Tuning a minibinder against a bacterial chaperone

The target is a bacterial molecular chaperone, or possibly one domain of it.

Target sequence: MDLLSKKILAELEHMQQAGRLLRNMSLARMLPMDSGGWQPPLDVYEGEDEFYIYCDLAGADRDSLSVIAEEHRVRISGRRQLPPRHAIVCVHQLEIELGPFNRVVSLPAAIDVDRVTSAYQQGMLIITMPKKQRKSKVNIRITPGE

Starting binder, 77 residues in three helices: SIVEKIKKNKKEVAKIAGLENSKYVKKLLKAADELIYVLENGSGEEAEKIALELLEIMEKAFRKVLLEIYKKMHGLN

Predicted starting complex, target first:
């Protein structure tokens, strides 16, 4: 019973996950592009002078990719559609997210939005975000009291 | 419990958009209901045999539901 129960739950969890794939695509069709879709997995790294985002978007439509940067926030959006197979008689595993995607990343410090760069390499979207320069030292003028 | 987790997941399967009238979803949910009954009320070797048979029915129906989902995700019929 315990092993049987674990098998049953694993199948139902896979079924629920597959249903989420379809639900996410359906919601994306009903909502504005920037408010719906699946959320691509990503890492955010911080160096001394820059932040980096590595976002796994293998197979995404490069022409659909959009990166919008604000001082503390970056939005990643686009679409992914993979080529189907027409002679499929059975599906045993279904986990890959398709359709519109959208992810918002908050950053712990301000970035210099004018110097943000991005590249799409080998299915990975890489965003480099230089930190906003801190004010240089300011010479405080001491005025004679009057 | 495992039965409560099965009931929860069954509810989520019943809500899969675009598949509300799928005969394979209906078959899957019926087998899940029968399985829940066996798990709650059965014991011994005979109950375990019935549960395994229900699981096979559920797995076969699930593979058909996955194919339906795949086709909808790709705009196929």
């Amino acid at each position: 019973m315990d092993l049987l129960s674990k098998k049953i739950l694993a199948e139902l969890e896979h079924m629920q996950q597959a249903g989420r794939l379809l639900r996410n695509m359906s919601l994306a069709r009903m909502l504005p592009m920037d408010s719906g879709g699946w959320q691509p997995p990503l890492d955010v790294y911080e160096g001394e002078d820059e932040f980096y985002i590595y976002c796994d978007l293998a197979g995404a439509d490069r022409d659909s990719l959009s990166v919008i940067a604000e001082e503390h926030r970056v939005r990643i959006s686009g679409r992914r559609q993979l080529p189907p197979r027409h002679a499929i008689v059975c599906v045993h595993q279904l986990e890959i997210e398709l359709g519109p995607f959208n992810r918002v990343v908050s950053l712990p410090a301000a970035i210099d939005v004018d110097r943000v760069t991005s590249a799409y390499q080998q299915g990975m979207l890489i965003i480099t975000m230089p930190k906003k320069q801190r004010k240089s030292k300011v010479n405080i003028r001491i005025t004679p009291g009057e | 419990s495992i039965v409560e987790k099965i009931k929860k997941n069954k509810k989520e399967v019943a809500k899969i958009a675009g598949l509300e009238n799928s005969k394979y979803v209906k078959k899957l949910l019926k087998a899940a209901d029968e399985l829940i009954y066996v798990l709650e009320n059965g014991s011994g070797e005979e109950a375990e045999k019935i549960a395994l048979e229900l699981l096979e029915i559920m797995e076969k129906a699930f593979r058909k539901v996955l194919l339906e989902i795949y086709k909808k995700m790709h705009g196929l019929n």

The target's site has a helical stretch, roughly L3 to M25, and a loop region from Q81 to L98. The binder's first two helices meet the helical stretch, while its third touches both parts. All structures and binding effects here are computed estimates that experiments would have to confirm. Each variant is built on the baseline, the best design so far.

1. L52I changes a residue in the binder's third helix that rests against target L4. Carrying it, the binder is predicted to bind about like the baseline. Isoleucine still reaches L4, so this spot seems indifferent to the branching. The starting design stays.

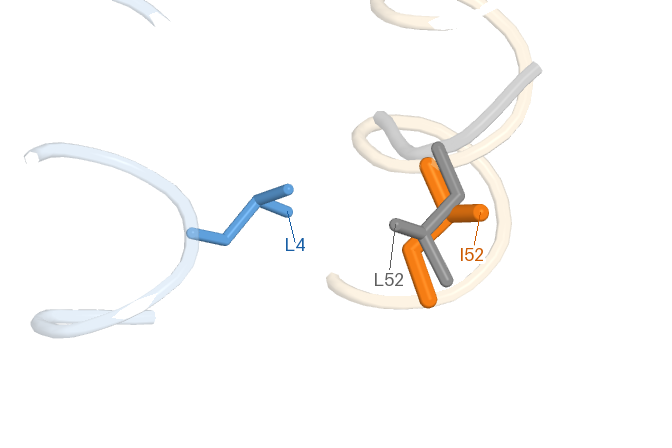
L52I beside target L4, with the old side chain in gray, the new one in orange and target residues in blue. Dashes in these pictures mark polar contacts in a single prediction; the description keeps to bonds found in a majority of the models.

2. I2T, R63H and L66I come together. Binder I2 touches target S5 and L9, R63 forms a salt bridge with target E11, and L66 lies on target V91 and L94. The predicted interface is worse than the baseline's, and no reliable pose emerges. Losing the salt bridge or some hydrophobic contact could be responsible. The changes are dropped.

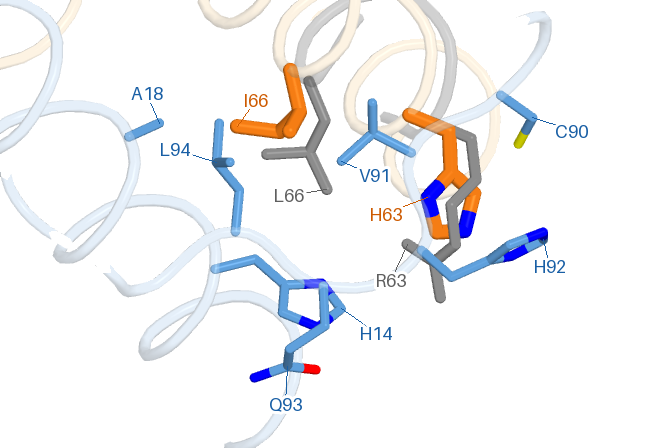
L66I and R63H near target H14, A18 and C90 through L94.

3. Next are A17I, L66F and I69H. Binder A17 grazes target L22 and S26, L66 covers target V91 and L94, and I69 sits among target A18, L22 and L94. Relative to the baseline, this is a far poorer binder in the prediction, with no trustworthy placement. Two rings may fit badly where the target's helix meets its loop, though neither is tested alone.

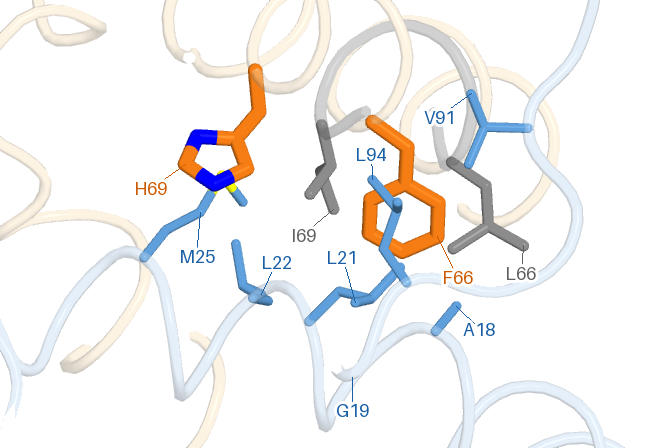
L66F and I69H among target A18, L22, V91 and L94.

4. L52E, F62R and R63Q all fall in the third helix. Binder L52 touches target L4, F62 lies on target H14 and M15, and R63 pairs with target E11 while touching C90 and H92. The expectation is that they strengthen binding greatly. R62 keeps the H14 and M15 contacts, takes over the E11 salt bridge and hydrogen-bonds to the H92 backbone. Q63 hydrogen-bonds to H92 and, backbone to backbone, to V91, while E52 has no lasting contact. This polar network linking the target's helix and loop plausibly explains the gain, though the credit is shared. All three changes enter the baseline.

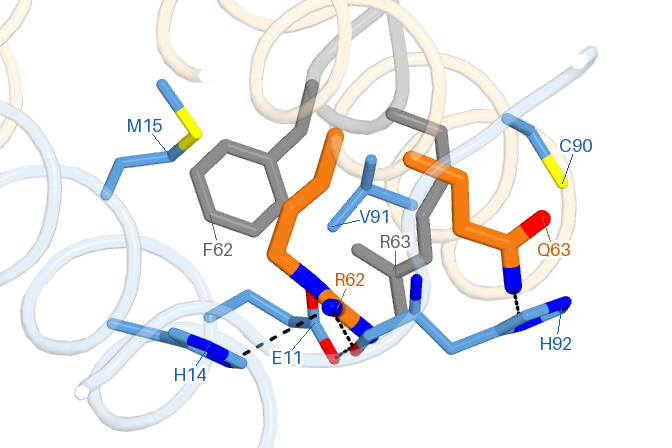
F62R and R63Q with target E11, H14, M15, C90, V91 and H92.

5. This variant combines A51F, L67W and M73S. Binder A51 touches target L4, L67 lies along target I88 to V91, and M73 meets target L21, M25 and L98. So changed, the binder is predicted to bind far worse, and its position is uncertain. The large rings may crowd the interface, while serine is probably too short to replace methionine.

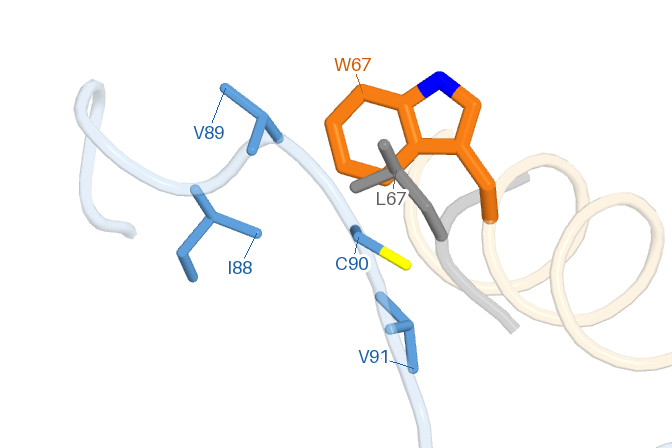
L67W against target I88, V89, C90 and V91.

6. Now come I6N, E12H and L76N. Binder I6 contacts target S5, I8 and L9, E12 touches target Q16, and L76 brushes target P84 to H86. The computed interface is far worse than the baseline's, without a dependable pose. Polar asparagine facing a greasy helix is one suspect among the three.

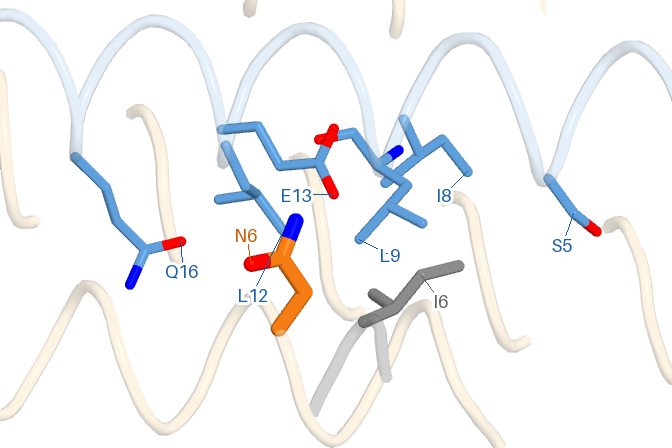
I6N near target S5, I8, L9 and L12, with the variant laid onto the earlier design's pose.

7. I6L alone swaps the binder's isoleucine on target S5, I8 and L9 for its isomer. The prediction makes this a poorer binder than the baseline. Leucine touches target L12 instead, and binder K5 and N9 lose target L9. Shape appears to matter here as well as hydrophobicity, so I6 stays.

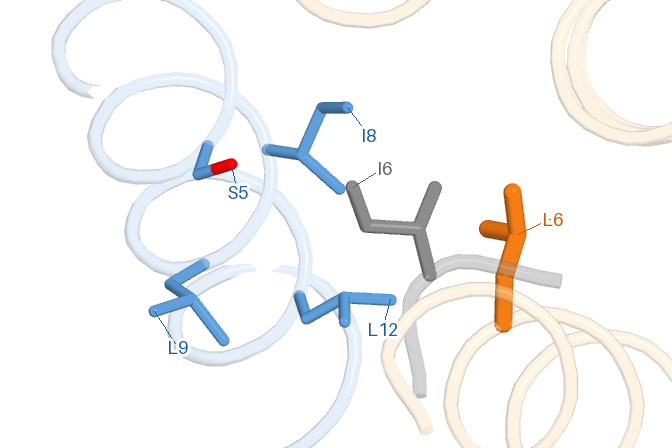
I6L with target S5, I8, L9 and L12.

8. L55I, L66E and Y70H are tried together. Binder L55 touches target L4, K7 and I8, and L66 touches target V91, Q93 and L94. Y70 lies on target I88, V91 and L94 and hydrogen-bonds to the R85 backbone. The modelled effect is much weaker binding. I55 loses K7, H70 loses L94 and the hydrogen bond, and E66 sits among A18, V91 and L94. Burying a charge in such nonpolar company is probably part of the cost.

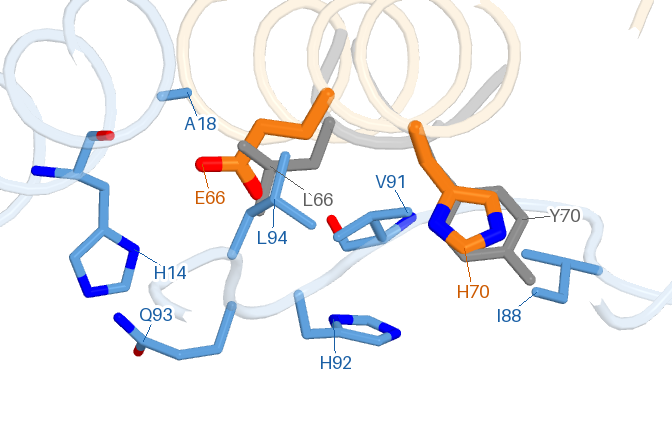
L66E and Y70H near target A18, I88, V91 and L94.

9. The next set is I6F, L66I and L67S. Binder I6 meets target S5, I8 and L9, while L66 and L67 cover much of the target loop from I88 to L94. With these, the binder is expected to bind far worse. The pose shifts, with F6 touching target I8, E11, L12 and M15. I66 keeps leucine's partners, but S67 trades its packing for a hydrogen bond to the V91 backbone, which may be a poor exchange.

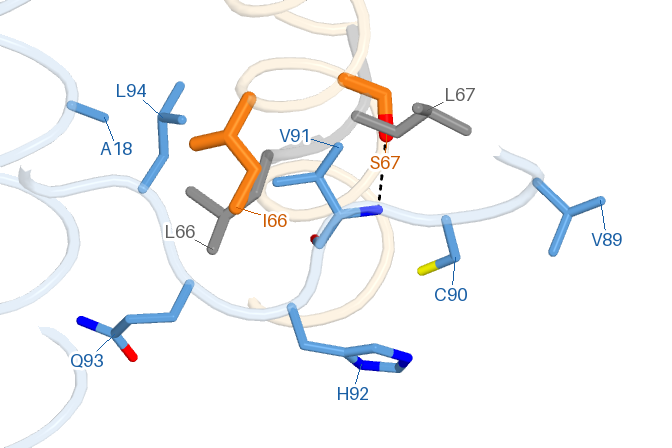
L66I and L67S beside target V89 through L94.

10. I6R puts arginine at the binder position facing target S5, I8 and L9. The predicted interface is far worse than the baseline's. Arginine only skims target L12 and Q16, and binder I2 and K5 lose contacts too. A long, charged side chain seems to unseat the first helix from this hydrophobic patch.

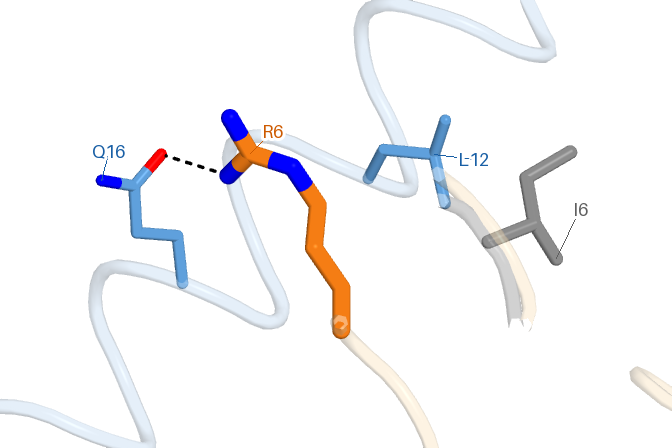
I6R near target L12 and Q16, with the old binder laid onto the new pose.

11. I6L returns with L39Y and L67E. Binder I6 touches target S5, I8 and L9, L39 touches target L4, S5 and I8, and L67 runs along target I88 to V91. Against the baseline, the result is a far poorer predicted binder. L6 meets target I8 and L12, Y39 meets M1 and I8, and E67 hardly reaches V91. Since I6L alone cost less, the other changes likely add harm, perhaps by uncovering the loop.

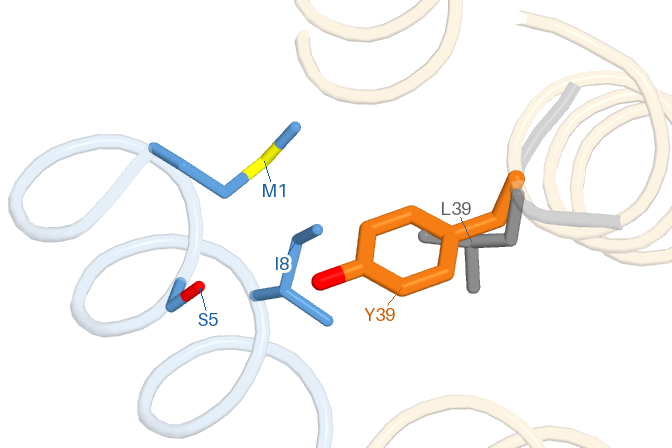
L39Y near target M1, S5 and I8, with the old binder laid onto the new pose.

12. This variant carries I2L, N9I and E20K. Binder I2 touches target S5 and K6, N9 touches target L9 and L12 and hydrogen-bonds to Q16, and E20 has no regular partner. The prediction is that binding weakens. L2 keeps only S5, I9 keeps its neighbors without the hydrogen bond, and K20 stays free. Those losses may matter, but binder E12 gains a bond to Q16, so the explanation is incomplete.

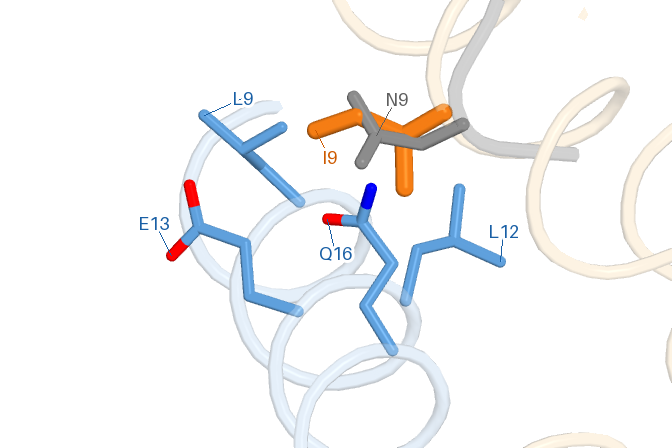
N9I with target L9, L12, E13 and Q16.

13. K10L, L39E and Y70G change one residue in each helix. Binder K10 grazes target L12, L39 covers target L4, S5 and I8, and Y70 lies on target I88, V91 and L94. Carrying them, the binder is computed to bind far worse, with no credible pose. Glycine removes the whole ring and tends to loosen helices, while glutamate brings charge to a greasy patch. Either could contribute.

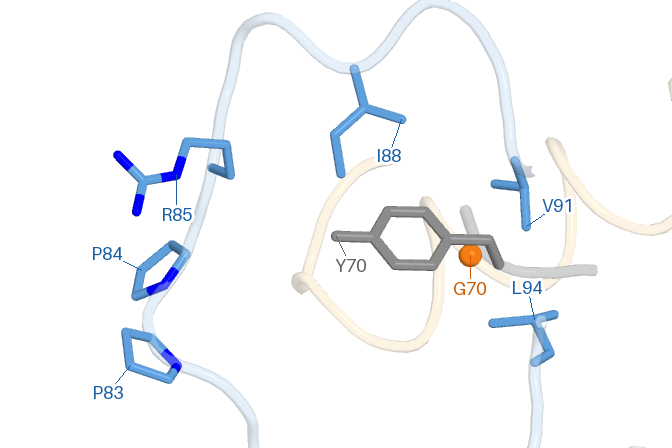
Y70G beside target P83 to R85, I88, V91 and L94.

14. E48K reverses the charge of a binder residue in faint contact with target M1. The modelled interface is worse than the baseline's. Lysine brushes M1 and L4, and binder M58 loses target E11. These small shifts do not clearly explain the result, and E48 stays.

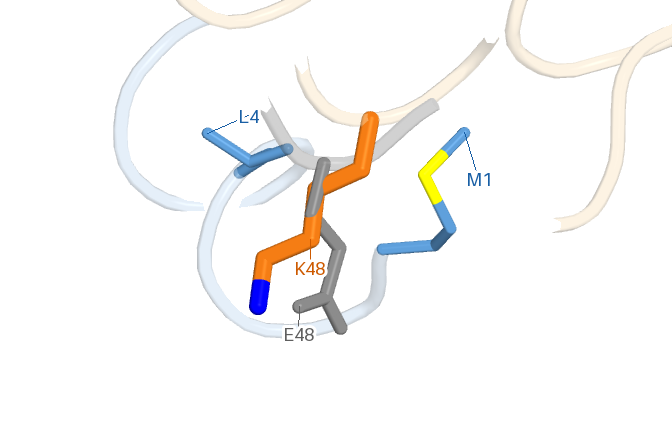
E48K near target M1 and L4.

15. L28Y changes a residue in the binder's second helix that touches target M15. Relative to the baseline, it yields a better predicted binder. Tyrosine keeps M15 and also reaches target E11, while the first helix's contacts rearrange. The larger ring probably fills space that leucine left open. Y28 joins the baseline.

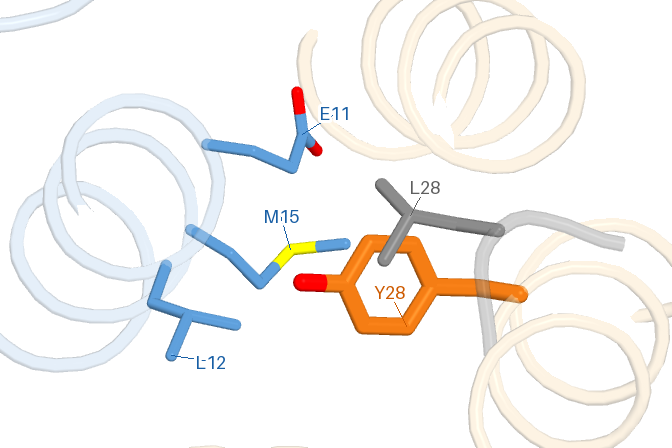
L28Y with target E11, L12 and M15.

16. I2V, Y28F and R62H follow. Binder I2 touches target I8 and L9, Y28 lies on target E11 and M15, and R62 bridges to E11 while touching H14 and M15. The expectation is that binding stays about the same. V2 meets target S5, F28 adds L12, and H62 hydrogen-bonds to E11 while keeping H14 and M15. Barring offsetting effects, neither the hydroxyl nor the full salt bridge seems essential. The baseline stands.

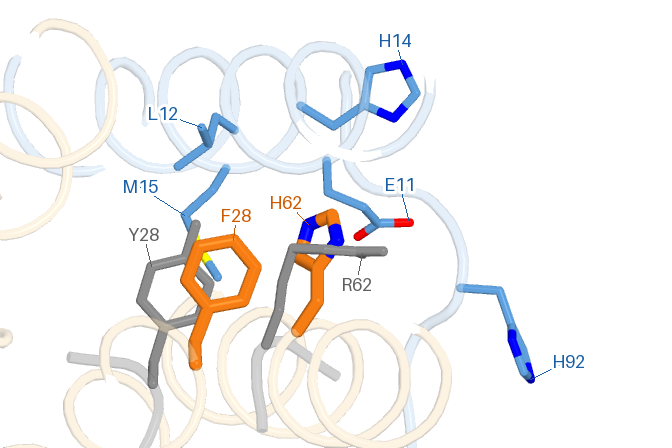
R62H and Y28F with target E11, L12, H14, M15 and H92.

17. E56K flips the charge of a binder residue with no consistent target contact. With it, the binder is predicted to bind much like the baseline. Lysine finds no partner either, which likely explains the tie. E56 is kept.

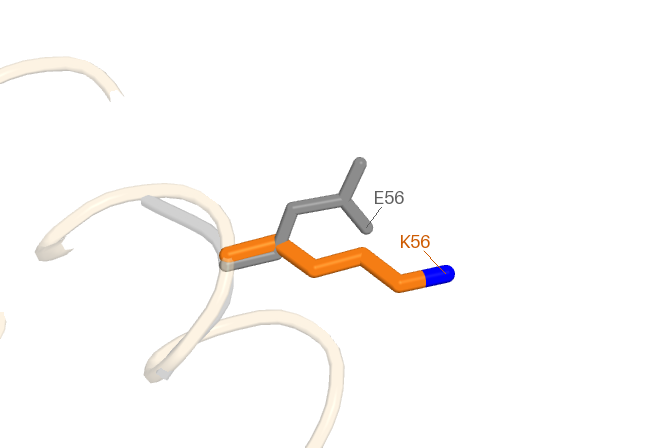
E56K, with no target residue close enough to be drawn.

18. K10M, I16M and K27E arrive together. Binder I16 touches target G19, while K10 and K27 have no stable contacts. The predicted interface is better than the baseline's. M10 now lies on target M15, M16 spans target G19, L22 and R23, and E27 remains unpaired. The flexible methionines plausibly extend nonpolar contact along the target's helix, though no change is isolated. All three are carried forward.

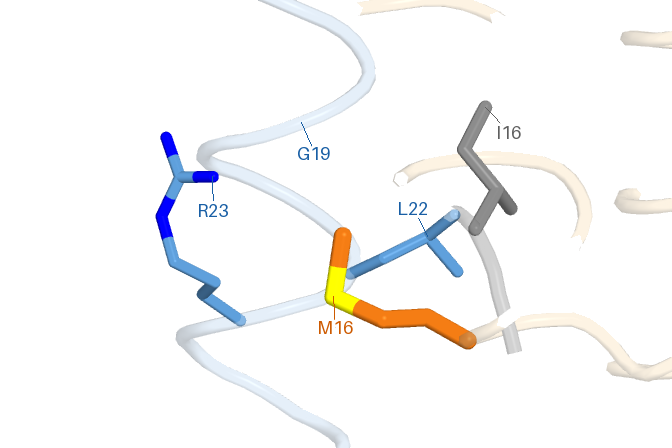
I16M with target G19, L22 and R23.

19. L66I, now on its own, changes the binder leucine resting on target V91. The model makes this a poorer binder than the baseline. Isoleucine keeps V91 and adds target L94, but binder I69 loses L94. Branching close to the backbone may disturb the helix or its neighbor's fit, which could also have contributed in variants 2 and 9. L66 stays.

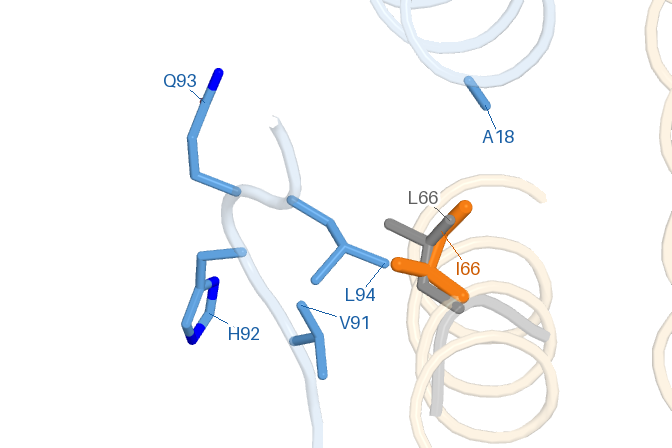
L66I near target A18 and V91 through L94.

The best design is variant 18, which carries K10M, I16M, K27E, L28Y, L52E, F62R and R63Q. It is predicted to bind far better than the start, and its interface is modelled with confidence.

Final sequence: SIVEKIKKNMKEVAKMAGLENSKYVKEYLKAADELIYVLENGSGEEAEKIAEELLEIMEKARQKVLLEIYKKMHGLN

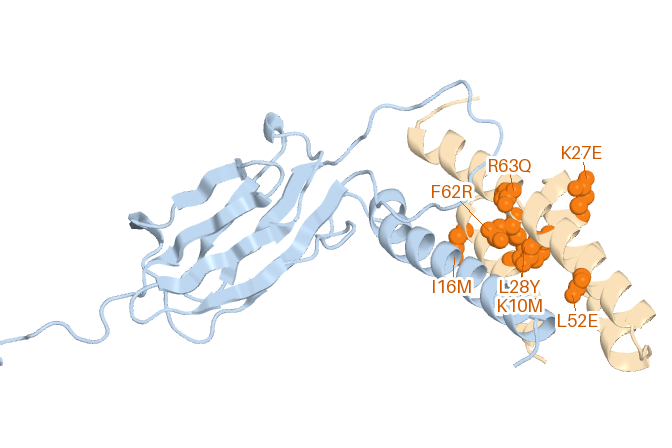
The final complex, with the target in pale blue, the binder in pale orange and side chains that differ from the start as orange spheres.

Along the target's helix, the predictions favor nonpolar cover from I8 to L22. That means isoleucine at binder position 6, an aromatic ring at 28 and, as part of a joint change, methionines at 10 and 16. At binder position 62 they favor a side chain such as arginine or histidine that can bond to target E11 while lying on H14 and M15.

On the target's loop, they favor binder Q63 bonding to H92, with L66, L67 and Y70 covering the hydrophobic I88, V91 and L94. Binder I69 and M73 link that patch to target L22 and M25. Positions 52 and 56 look tolerant.

The predictions argue against arginine or even leucine at binder position 6, lysine at 48 and isoleucine at 66. They also discourage putting charged, tiny or oversized side chains at 66, 67 and 70, although that evidence comes only from combined changes.